The target, the periplasmic nitrate reductase chaperone NapD from Zhouia amylolytica: MPIISYLAHPYKGKKDNLVQEILRVKGCEVIPAQNEELLIVVTETSSKQEEEILKAKLDAIPSMKLLTMVSGFETPID

The starting antibody Fv: VH: EVQLLESGPGLVKPSQTLSLTCTVSGGSVSSNTVLWSWIRQHPGKGLEWIGYIFNNILTDYNPSLKSRVAMSVDTSKNQFSLTLSSVTAADTAVYYCARITISENYSAIWGQGTLVTVSS VL: DIQMTQSPSSLSASVGDRVTIACRASQSIYNYLNWYQQKPGKAPKLLIYAASNLGSGVPSRFSGSGSGTDFTLTISSVRPEDFATYFCQQIGNYGNTFGQGTKVDIK

Predicted starting complex, target first:
């Protein structure tokens, strides 16, 4: 079962909005950073395909500026 | 079974830097689903979160302590550490380290705590 | 900074009593609230995470409820090993803060 950790960067002033939007997504745990415009997001899915779908849902959130995998910086793919 | 053990001096003089180390056994300090945290408890008072470190990428500190606190991870020794500068008697407390798992079946495992006294 | 206020500060209960402890946040923390039990000389033990989920190995007589600003820990029938101090902890936006604690004593 894939378990992936991300750093989620909201647009400025949108941290609370992003927290609320992620909370509505099944399969996600979210921990907001206290002193940063930044969230830790952990996803757990039953397959690689499910994880790709879940990541796509997260990427589509309007208040999400950037979603970066924890094990290194991930360059956004246009 | 993961176990945590705090170590460091029990007595520190005012204005000095307090240094504590948490040794992790039965698990790796390098984990992508774990927050490594320090919490303290002043005698007769409640619990105060000091900060956490996430996978050597993010450190997040209590705003009231932020200017005096630093945390780090030493993967070669399987340890994480706390420093608190310019201590006063108000920093006298039991210091706990903790492992917080943030994936499925959220869990928190605390060390036994170590008393640090700040006294002249 | 989010203030966490527990009530009552202490209470006495007999074995078998229903015990209810409240925790209020100064602003919404969604469901980002944990409950801990602490016995003298020991580290806190996680009871409830995300407002209502039982921690591993925690007896079902413990339950948590609430969201937003008002939260409750309930012990449906207190046992001798439940006499301890209980803390709420918020881990939502703007950090981690604990309530001041509620001491549950034997009557």
């Amino acid at each position: 079962m894939p378990i992936i950790s991300y750093l989620a960067h909201p647009y400025k002033g949108k941290k609370d909005n992003l927290v609320q939007e992620i909370l509505r997504v099944k399969g996600c745990e979210v921990i907001p950073a206290q002193n940063e415009e930044l969230l830790i997001v952990v996803t757990e899915t039953s397959s690689k395909q499910e994880e790709e779908i879940l990541k796509a849902k997260l990427d589509a959130i309007p208040s999400m500026k950037l979603l970066t995998m924890v094990s290194g910086f991930e360059t956004p793919i246009d | 079974e993961v176990q945590l053990l705090e170590s460091g001096p029990g007595l520190v003089k005012p204005s000095q830097t307090l240094s504590l180390t948490c040794t992790v056994s039965g698990g790796s300090v390098s984990s992508n689903t774990v927050l490594w945290s320090w919490i303290r408890q002043h005698p007769g008072k409640g619990l105060e979160w000091i900060g956490y470190i996430f996978n050597n990428i993010l450190t997040d500190y209590n705003p009231s302590l932020k200017s005096r606190v630093a945390m780090s991870v030493d993967t070669s020794k399987n340890q994480f550490s706390l420093t608190l500068s310019s201590v006063t008697a108000a920093d006298t407390a039991v210091y706990y380290c903790a492992r917080i798992t943030i994936s499925e079946n959220y869990s928190a495992i605390w060390g036994q705590g170590t008393l640090v006294t700040v006294s002249s | 900074d989010i203030q966490m206020t527990q009530s009552p500060s202490s209470l006495s209960a007999s074995v078998g009593d229903r015990v209810t402890i409240a925790c209020r946040a100064s602003q919404s923390i969604y469901n980002y609230l944990n409950w801990y039990q602490q016995k003298p000389g020991k580290a806190p033990k996680l009871l409830i995470y995300a407002a209502s989920n039982l921690g591993s190995g925690v007896p079902s007589r413990f339950s948590g409820s609430g969201s937003g600003t008002d939260f409750t820990l309930t012990i449906s029938s207190v046992r001798p090993e439940d006499f301890a101090t209980y803390f709420c902890q918020q881990i939502g936006n703007y950090g981690n803060t604990f309530g001041q604690g509620t001491k549950v004593d034997i009557k």

The site spans a sheet, a helix and nearby loops of the target. Heavy CDR-H2 covers target Leu7, Ile40 and Val70 and reaches the loop carrying Gln34 and Asn35. CDR-H3 lies over target Ile31, Val42 and Glu44, while the light chain meets the helix around Leu23. Binder residues are marked heavy or light, and numbering is sequential along each chain. All structures and binding outcomes here come from prediction, with no experimental measurement.

## Design 1: CDR-L1 and CDR-L3

Light Y32N/N93G comes out far behind the parent sequence, here the starting Fv, in the prediction. Light Tyr32 lies against target Val19, Leu23, Val30 and Pro32 and hydrogen-bonds to the Val30 backbone. Light Asn93 touches target Pro32 and hydrogen-bonds to Asp16. The variant cannot be placed reliably, perhaps because both side chains shrink over one patch.

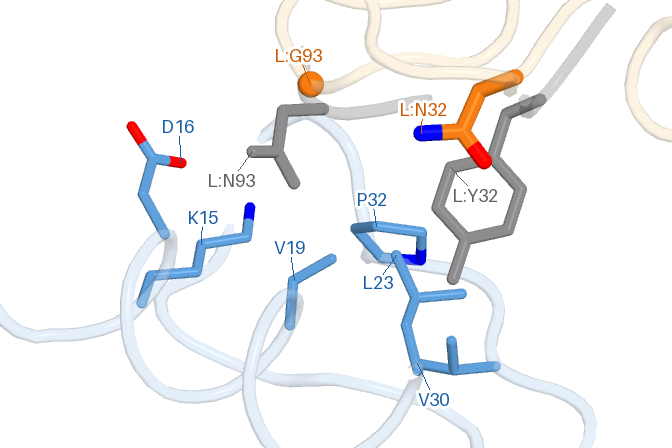
Light Y32N/N93G overlaid on the parent pose near target Asp16, Val19, Leu23, Val30 and Pro32, with old side chains gray, new ones orange and target residues blue. Each close-up shows one of several predicted models, with close polar atoms joined by dashes; the text goes by what most predictions agree on, which may be fewer bonds.

## Design 2: CDR-H2 and CDR-L3

Heavy D60T with light N93S is predicted to be strongly deleterious. Heavy Asp60 rests on target Ala33 and Gln34, hydrogen-bonding to the Gln34 and Asn35 backbone and the Asn35 side chain. A carboxylate suits backbone NH groups, and threonine probably cannot reproduce that arrangement. Serine also shortens the light chain's reach toward target Asp16, so either edit could explain the uncertain docking.

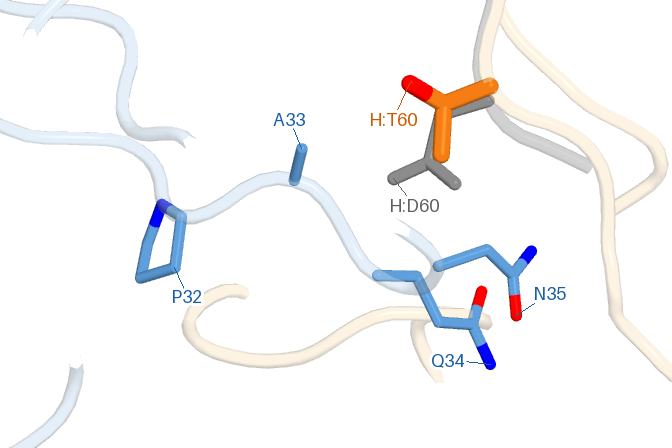
Heavy D60T overlaid on the parent pose beside target Ala33, Gln34 and Asn35.

## Design 3: CDR-H2 and CDR-L3

Heavy F54V with light N93K scores far below the parent sequence. Heavy Phe54 covers target Leu7, Ile40 and Val70, a hydrophobic patch that valine is probably too small to span. Lysine might pair with target Asp16 but also brings positive charge near Lys15. With no dependable pose, the two effects cannot be separated.

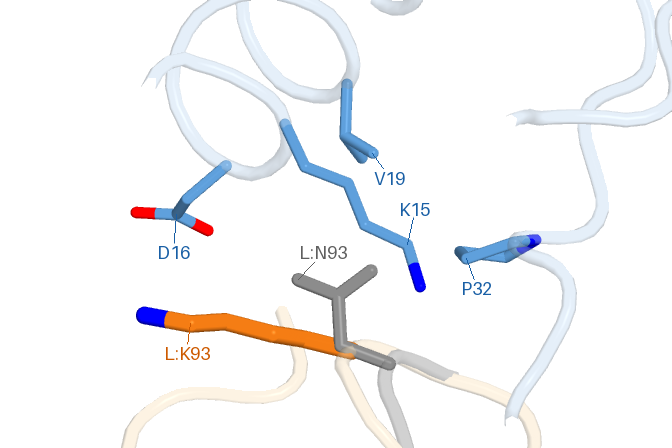
Light N93K with target Lys15, Asp16, Val19 and Pro32.

## Design 4: CDR-H3 and CDR-L3

Heavy I102S with light Y94Q is predicted to destabilize the complex severely. Heavy Ile102 sits against target Ile31 and Val42, where a small polar serine would offer little hydrophobic surface. Light Tyr94 bonds to target Gln34 through its backbone, which glutamine could in principle preserve, but the model settles on no clear arrangement.

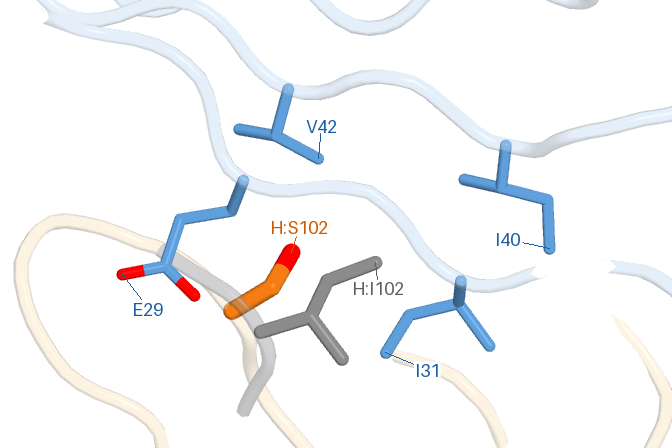
Heavy I102S overlaid on the parent pose near target Ile31, Ile40 and Val42.

## Design 5: CDR-H2 and CDR-H3

Heavy Y52F/S103T comes out behind in the prediction. Heavy Tyr52 leans on target Ile40, and heavy Ser103 only grazes target Glu29 and Val42. Losing a hydroxyl and adding a methyl are conservative changes, yet the pose becomes uncertain. The contacts do not explain why.

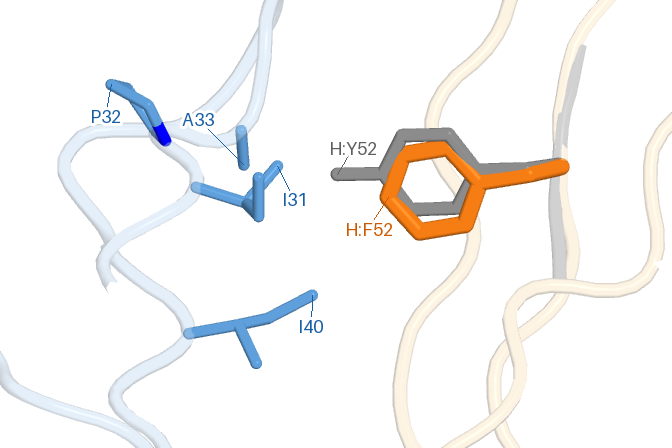
Heavy Y52F overlaid on the parent pose near target Ile31, Ala33 and Ile40.

## Design 6: CDR-H1 and CDR-H2

Heavy L35Y/D60T scores far below the parent sequence and has no trustworthy pose. Heavy Leu35 just brushes target Ile31 and Ile40, and a tyrosine may crowd that space. D60T again removes the carboxylate facing target Gln34 and Asn35. Its recurrence in a large loss makes it suspect, though it is never tested alone.

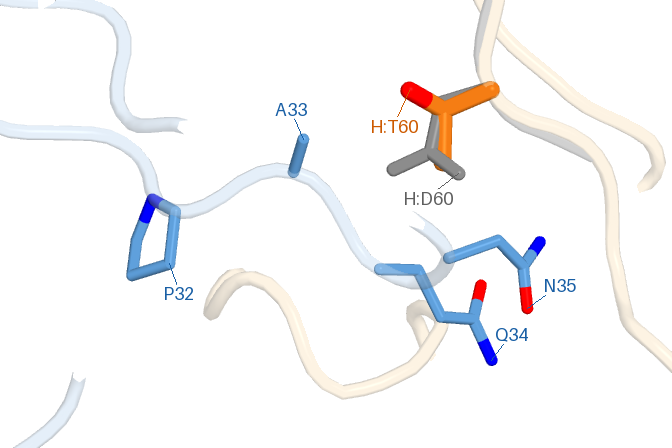
Heavy D60T overlaid on the parent pose beside target Pro32, Ala33, Gln34 and Asn35.

## Design 7: CDR-H2 and CDR-H3

Heavy N55S/I100T is predicted to be neutral, and the parent sequence stays. Heavy Asn55 rests on target Val70, whereas serine only skims Val70 and Ser71. Neither residue at heavy 100 makes lasting contact. The packing at heavy 55 therefore seems dispensable.

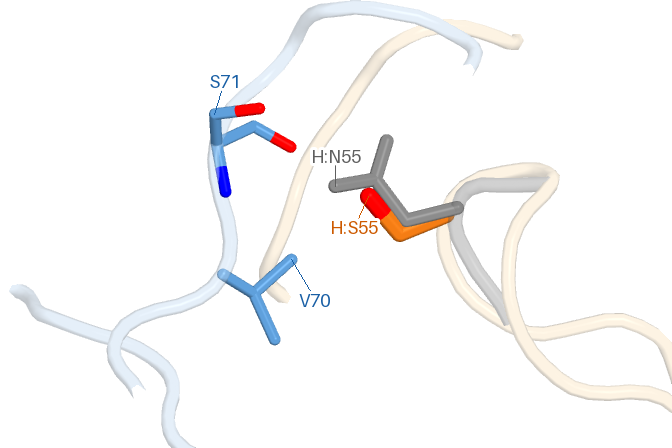
Heavy N55S with target Val70 and Ser71.

## Design 8: CDR-L1 and CDR-L3

Light Y30W/Y94F is predicted to be strongly deleterious. Light Tyr30 lies along the target helix at Gln20 and Leu23, where a bulkier indole may fit poorly. Phenylalanine keeps the ring and backbone of light Tyr94 but loses its hydroxyl. The docking is unresolved, so preserving aromatic character at both positions appears insufficient.

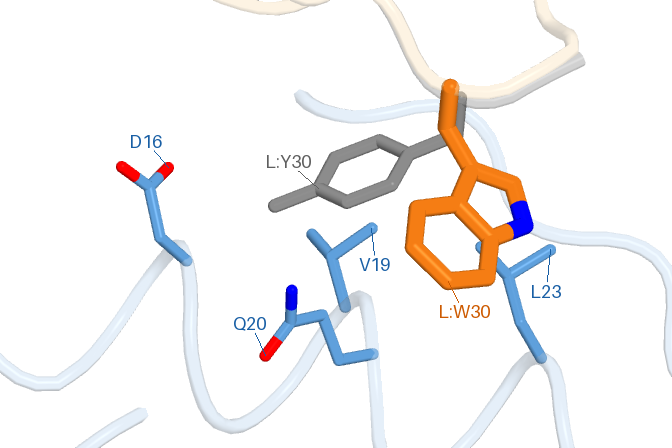
Light Y30W overlaid on the parent pose near target Val19, Gln20 and Leu23.

## Design 9: CDR-L3

Light Y94Q/G95S scores below the parent sequence and cannot be docked with confidence. Light Tyr94 makes its backbone bond to target Gln34, which light Gly95 touches only lightly. Glycine permits backbone angles that serine disfavors, so a change in loop shape could disturb that bond.

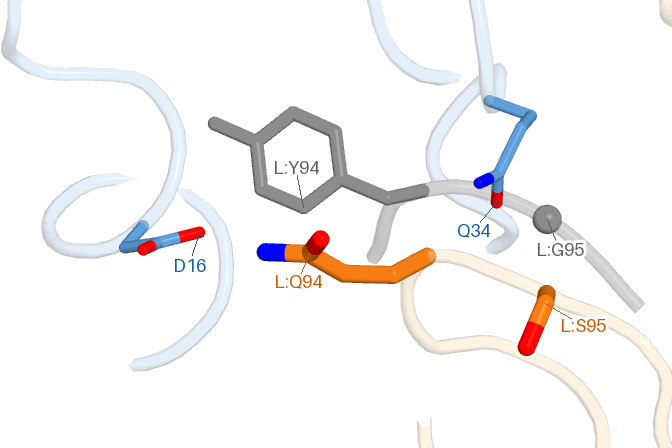
Light Y94Q/G95S with target Asp16 and Gln34.

## Design 10: CDR-H2 and CDR-L3

Heavy Y61H with light N93A comes out far behind in the prediction, with its placement in doubt. Heavy Tyr61 bonds to target Asn35 through its backbone, so any effect of histidine is probably indirect. Alanine at light 93 cannot hydrogen-bond to target Asp16 and offers less surface to Pro32. Either edit may contribute.

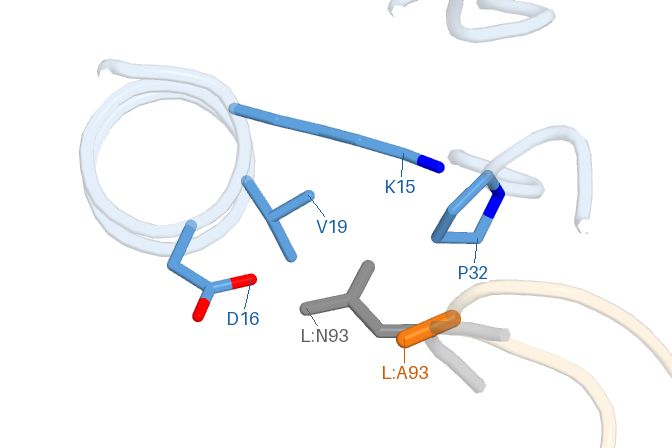
Light N93A overlaid on the parent pose near target Asp16, Val19 and Pro32.

## Design 11: CDR-H3

Heavy S103R/N105R comes out ahead in the prediction and becomes the parent sequence. Where heavy Ser103 only grazed target Glu29 and Val42, arginine reaches far enough to lie against Ile3. Heavy 105 has no persistent contact before or after. Added positive charge plausibly suits a surface bearing target Glu29 and Glu44, although neither arginine forms a steady salt bridge in this model.

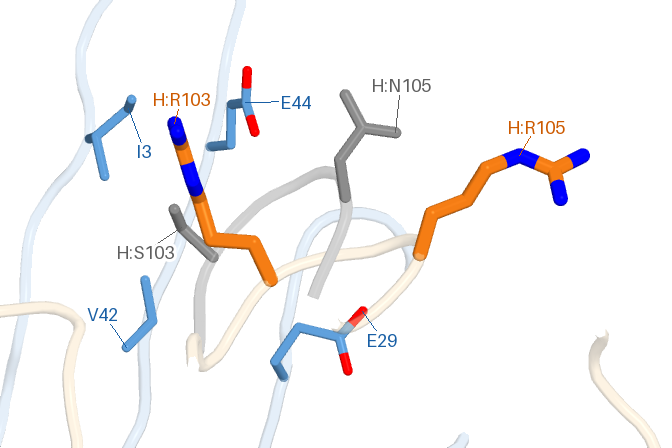
Heavy S103R/N105R with target Ile3, Glu29, Val42 and Glu44.

## Design 12: CDR-H2 and CDR-H3

Heavy N55S/T101N is predicted to stabilize the complex, and both edits carry forward. Serine again loosens the contact with target Val70, and heavy 101 stays off the target. The gains lie elsewhere: heavy Ile57 meets target Leu7, heavy Leu58 meets target Glu36, and heavy Arg103 forms a salt bridge with target Glu44. The loops may be settling differently. N55S was part of a neutral pair earlier, which hints at T101N, but the background has changed too.

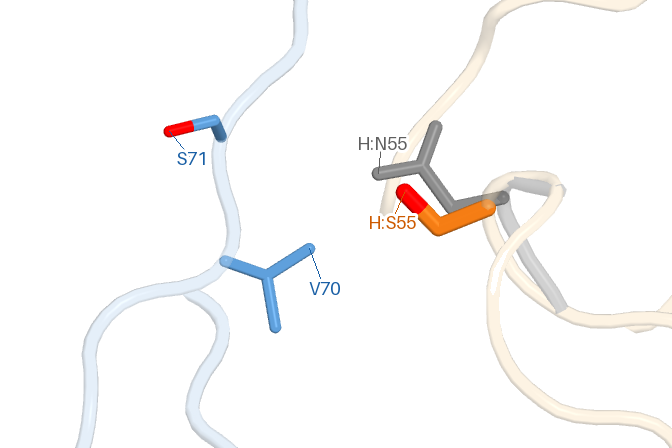
Heavy N55S beside target Val70 and Ser71.

## Design 13: CDR-H2 and CDR-L1

Heavy D60Y with light Y30H scores far below the parent sequence, leaving no credible pose. A large neutral ring replaces the heavy Asp60 carboxylate that holds the backbone of target Gln34 and Asn35. Light Tyr30 now hydrogen-bonds to target Gln20 while covering Leu23, and the shorter histidine may be unable to do both.

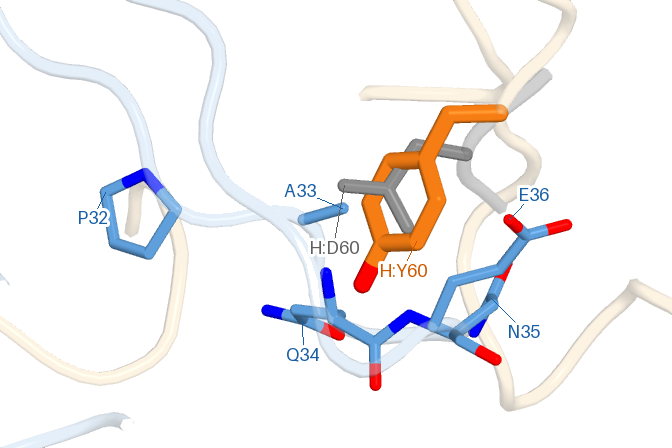
Heavy D60Y overlaid on the parent pose near target Ala33, Gln34, Asn35 and Glu36.

## Design 14: CDR-H1 and CDR-L1

Heavy S31D with light Y32E scores level with the parent sequence and is not kept. Heavy 31 loses a glancing contact with target Phe73, and light 32 loses its contact with target Leu23. Heavy Ser30 also leaves Phe73, and light Tyr30 loses its bond to target Gln20. Meanwhile, heavy Asn32 gains packing and a hydrogen bond at target Ser71, and heavy Trp49 replaces heavy Pro63 against target Gln34. These changes may cancel, and the light Tyr32 ring appears dispensable in this background.

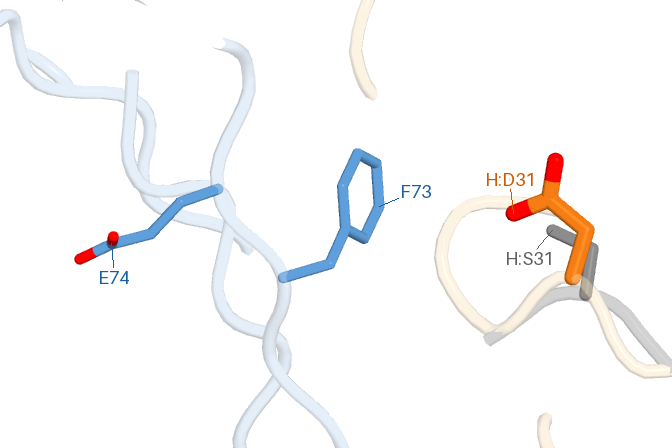
Heavy S31D with target Phe73 and Glu74.

## Design 15: CDR-H2 and CDR-L1

Heavy L58G with light Y32G is predicted to destabilize the complex greatly, and the pose is indeterminate. Heavy Leu58 nestles among target Ala33, Glu36, Leu38 and Ile40, so glycine would leave a gap. Light Tyr32 contacts target Leu23, but its ring was just replaced without net cost. That points toward heavy Leu58, although glycine could also loosen CDR-L1.

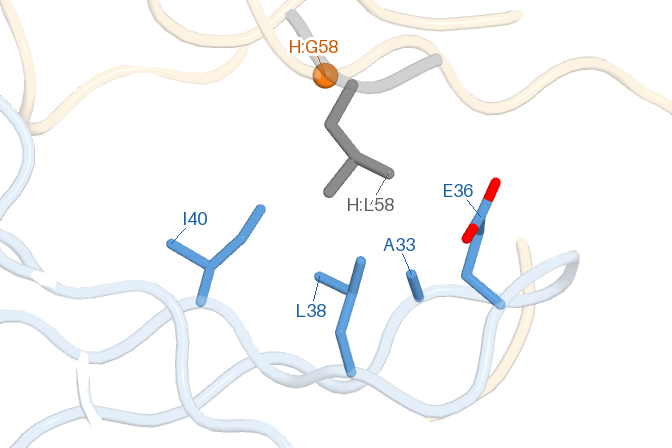
Heavy L58G with target Ala33, Glu36, Leu38 and Ile40.

## Design 16: CDR-H3 and CDR-L3

Heavy E104L with light N93L is predicted to be beneficial and gives the new parent sequence. Light Asn93 by now only brushes target Val19 and Pro32, whereas leucine sits against Leu23. It may supply hydrophobic bulk that glycine, serine, alanine and charged lysine did not, though those had different partners and an earlier parent.

Heavy 104 has no stable contact either way, but removing its negative charge may help near the target's glutamates. Heavy Tyr106 gains a hydrogen bond to target Glu29, and heavy Trp49 takes over from heavy Pro63 at target Gln34. Neither edit can be credited alone.

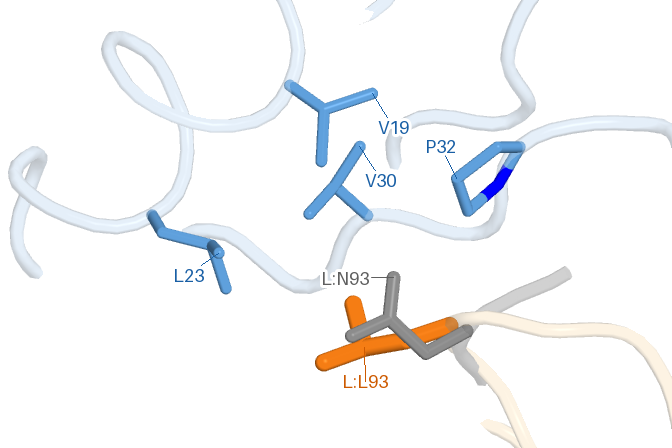
Light N93L with target Val19, Leu23, Val30 and Pro32.

## Design 17: CDR-H3

Heavy I100T/A108K is predicted to be neutral, so the parent sequence is retained. Neither position engages the target steadily before or after, and heavy Trp49 loses its contact with target Gln34. Extra positive charge without a partner seems to bring no net benefit here.

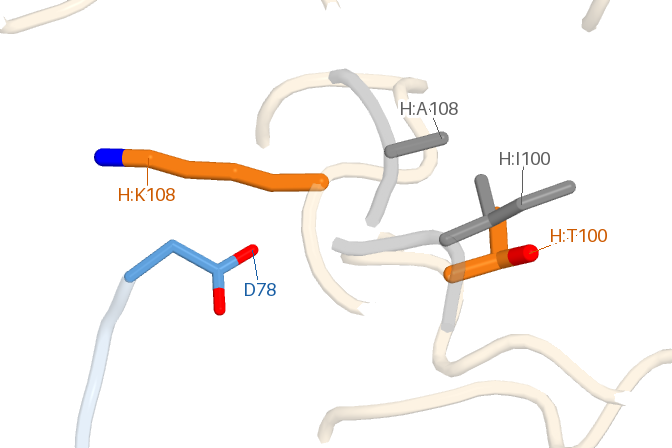
Heavy I100T/A108K with target Asp78.

## What the target wants

Design 16 is the best overall, carrying heavy N55S/T101N/S103R/E104L/N105R and light N93L. It scores far above the start, with a confidently predicted interface.

Its sequence: VH: EVQLLESGPGLVKPSQTLSLTCTVSGGSVSSNTVLWSWIRQHPGKGLEWIGYIFSNILTDYNPSLKSRVAMSVDTSKNQFSLTLSSVTAADTAVYYCARINIRLRYSAIWGQGTLVTVSS VL: DIQMTQSPSSLSASVGDRVTIACRASQSIYNYLNWYQQKPGKAPKLLIYAASNLGSGVPSRFSGSGSGTDFTLTISSVRPEDFATYFCQQIGLYGNTFGQGTKVDIK

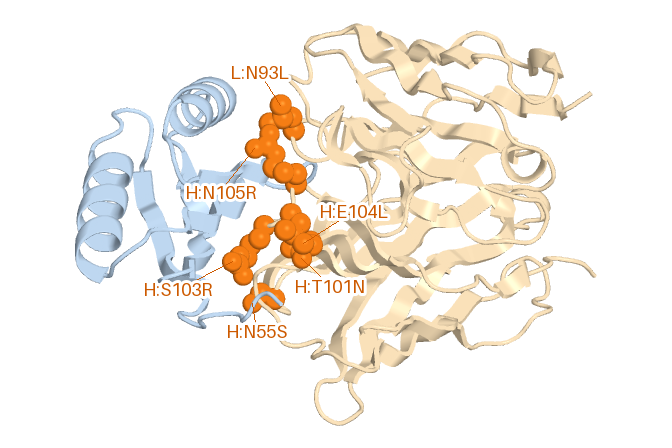
The final complex, with the target pale blue, the binder pale orange and side chains that differ from the start as orange spheres.

Because the edits come in pairs, individual preferences remain inferences. The predictions favor a hydrophobic center, with heavy Tyr52, Phe54, Ile57 and Leu58 covering target Leu7, Leu38, Ile40 and Val70, and heavy Ile102 on target Ile31 and Val42. They also favor keeping heavy Asp60 against the backbone of target Gln34 and Asn35.

At the acidic edge, long basic side chains are preferred. In the final model, heavy Arg103 pairs with target Glu44, lies against Ile3 and Ile77 and hydrogen-bonds to the Thr75 backbone. Heavy Arg105 forms a salt bridge with target Glu29, which heavy Tyr106 also hydrogen-bonds. On the target helix, light Tyr30 bonds to Gln20 and joins light Leu93 in covering Leu23.

Heavy 55 and 100 look tolerant of small polar residues. The predictions argue against shrinking heavy Phe54, Leu58 or Ile102, replacing heavy Asp60, or disturbing light Tyr30 and Tyr94.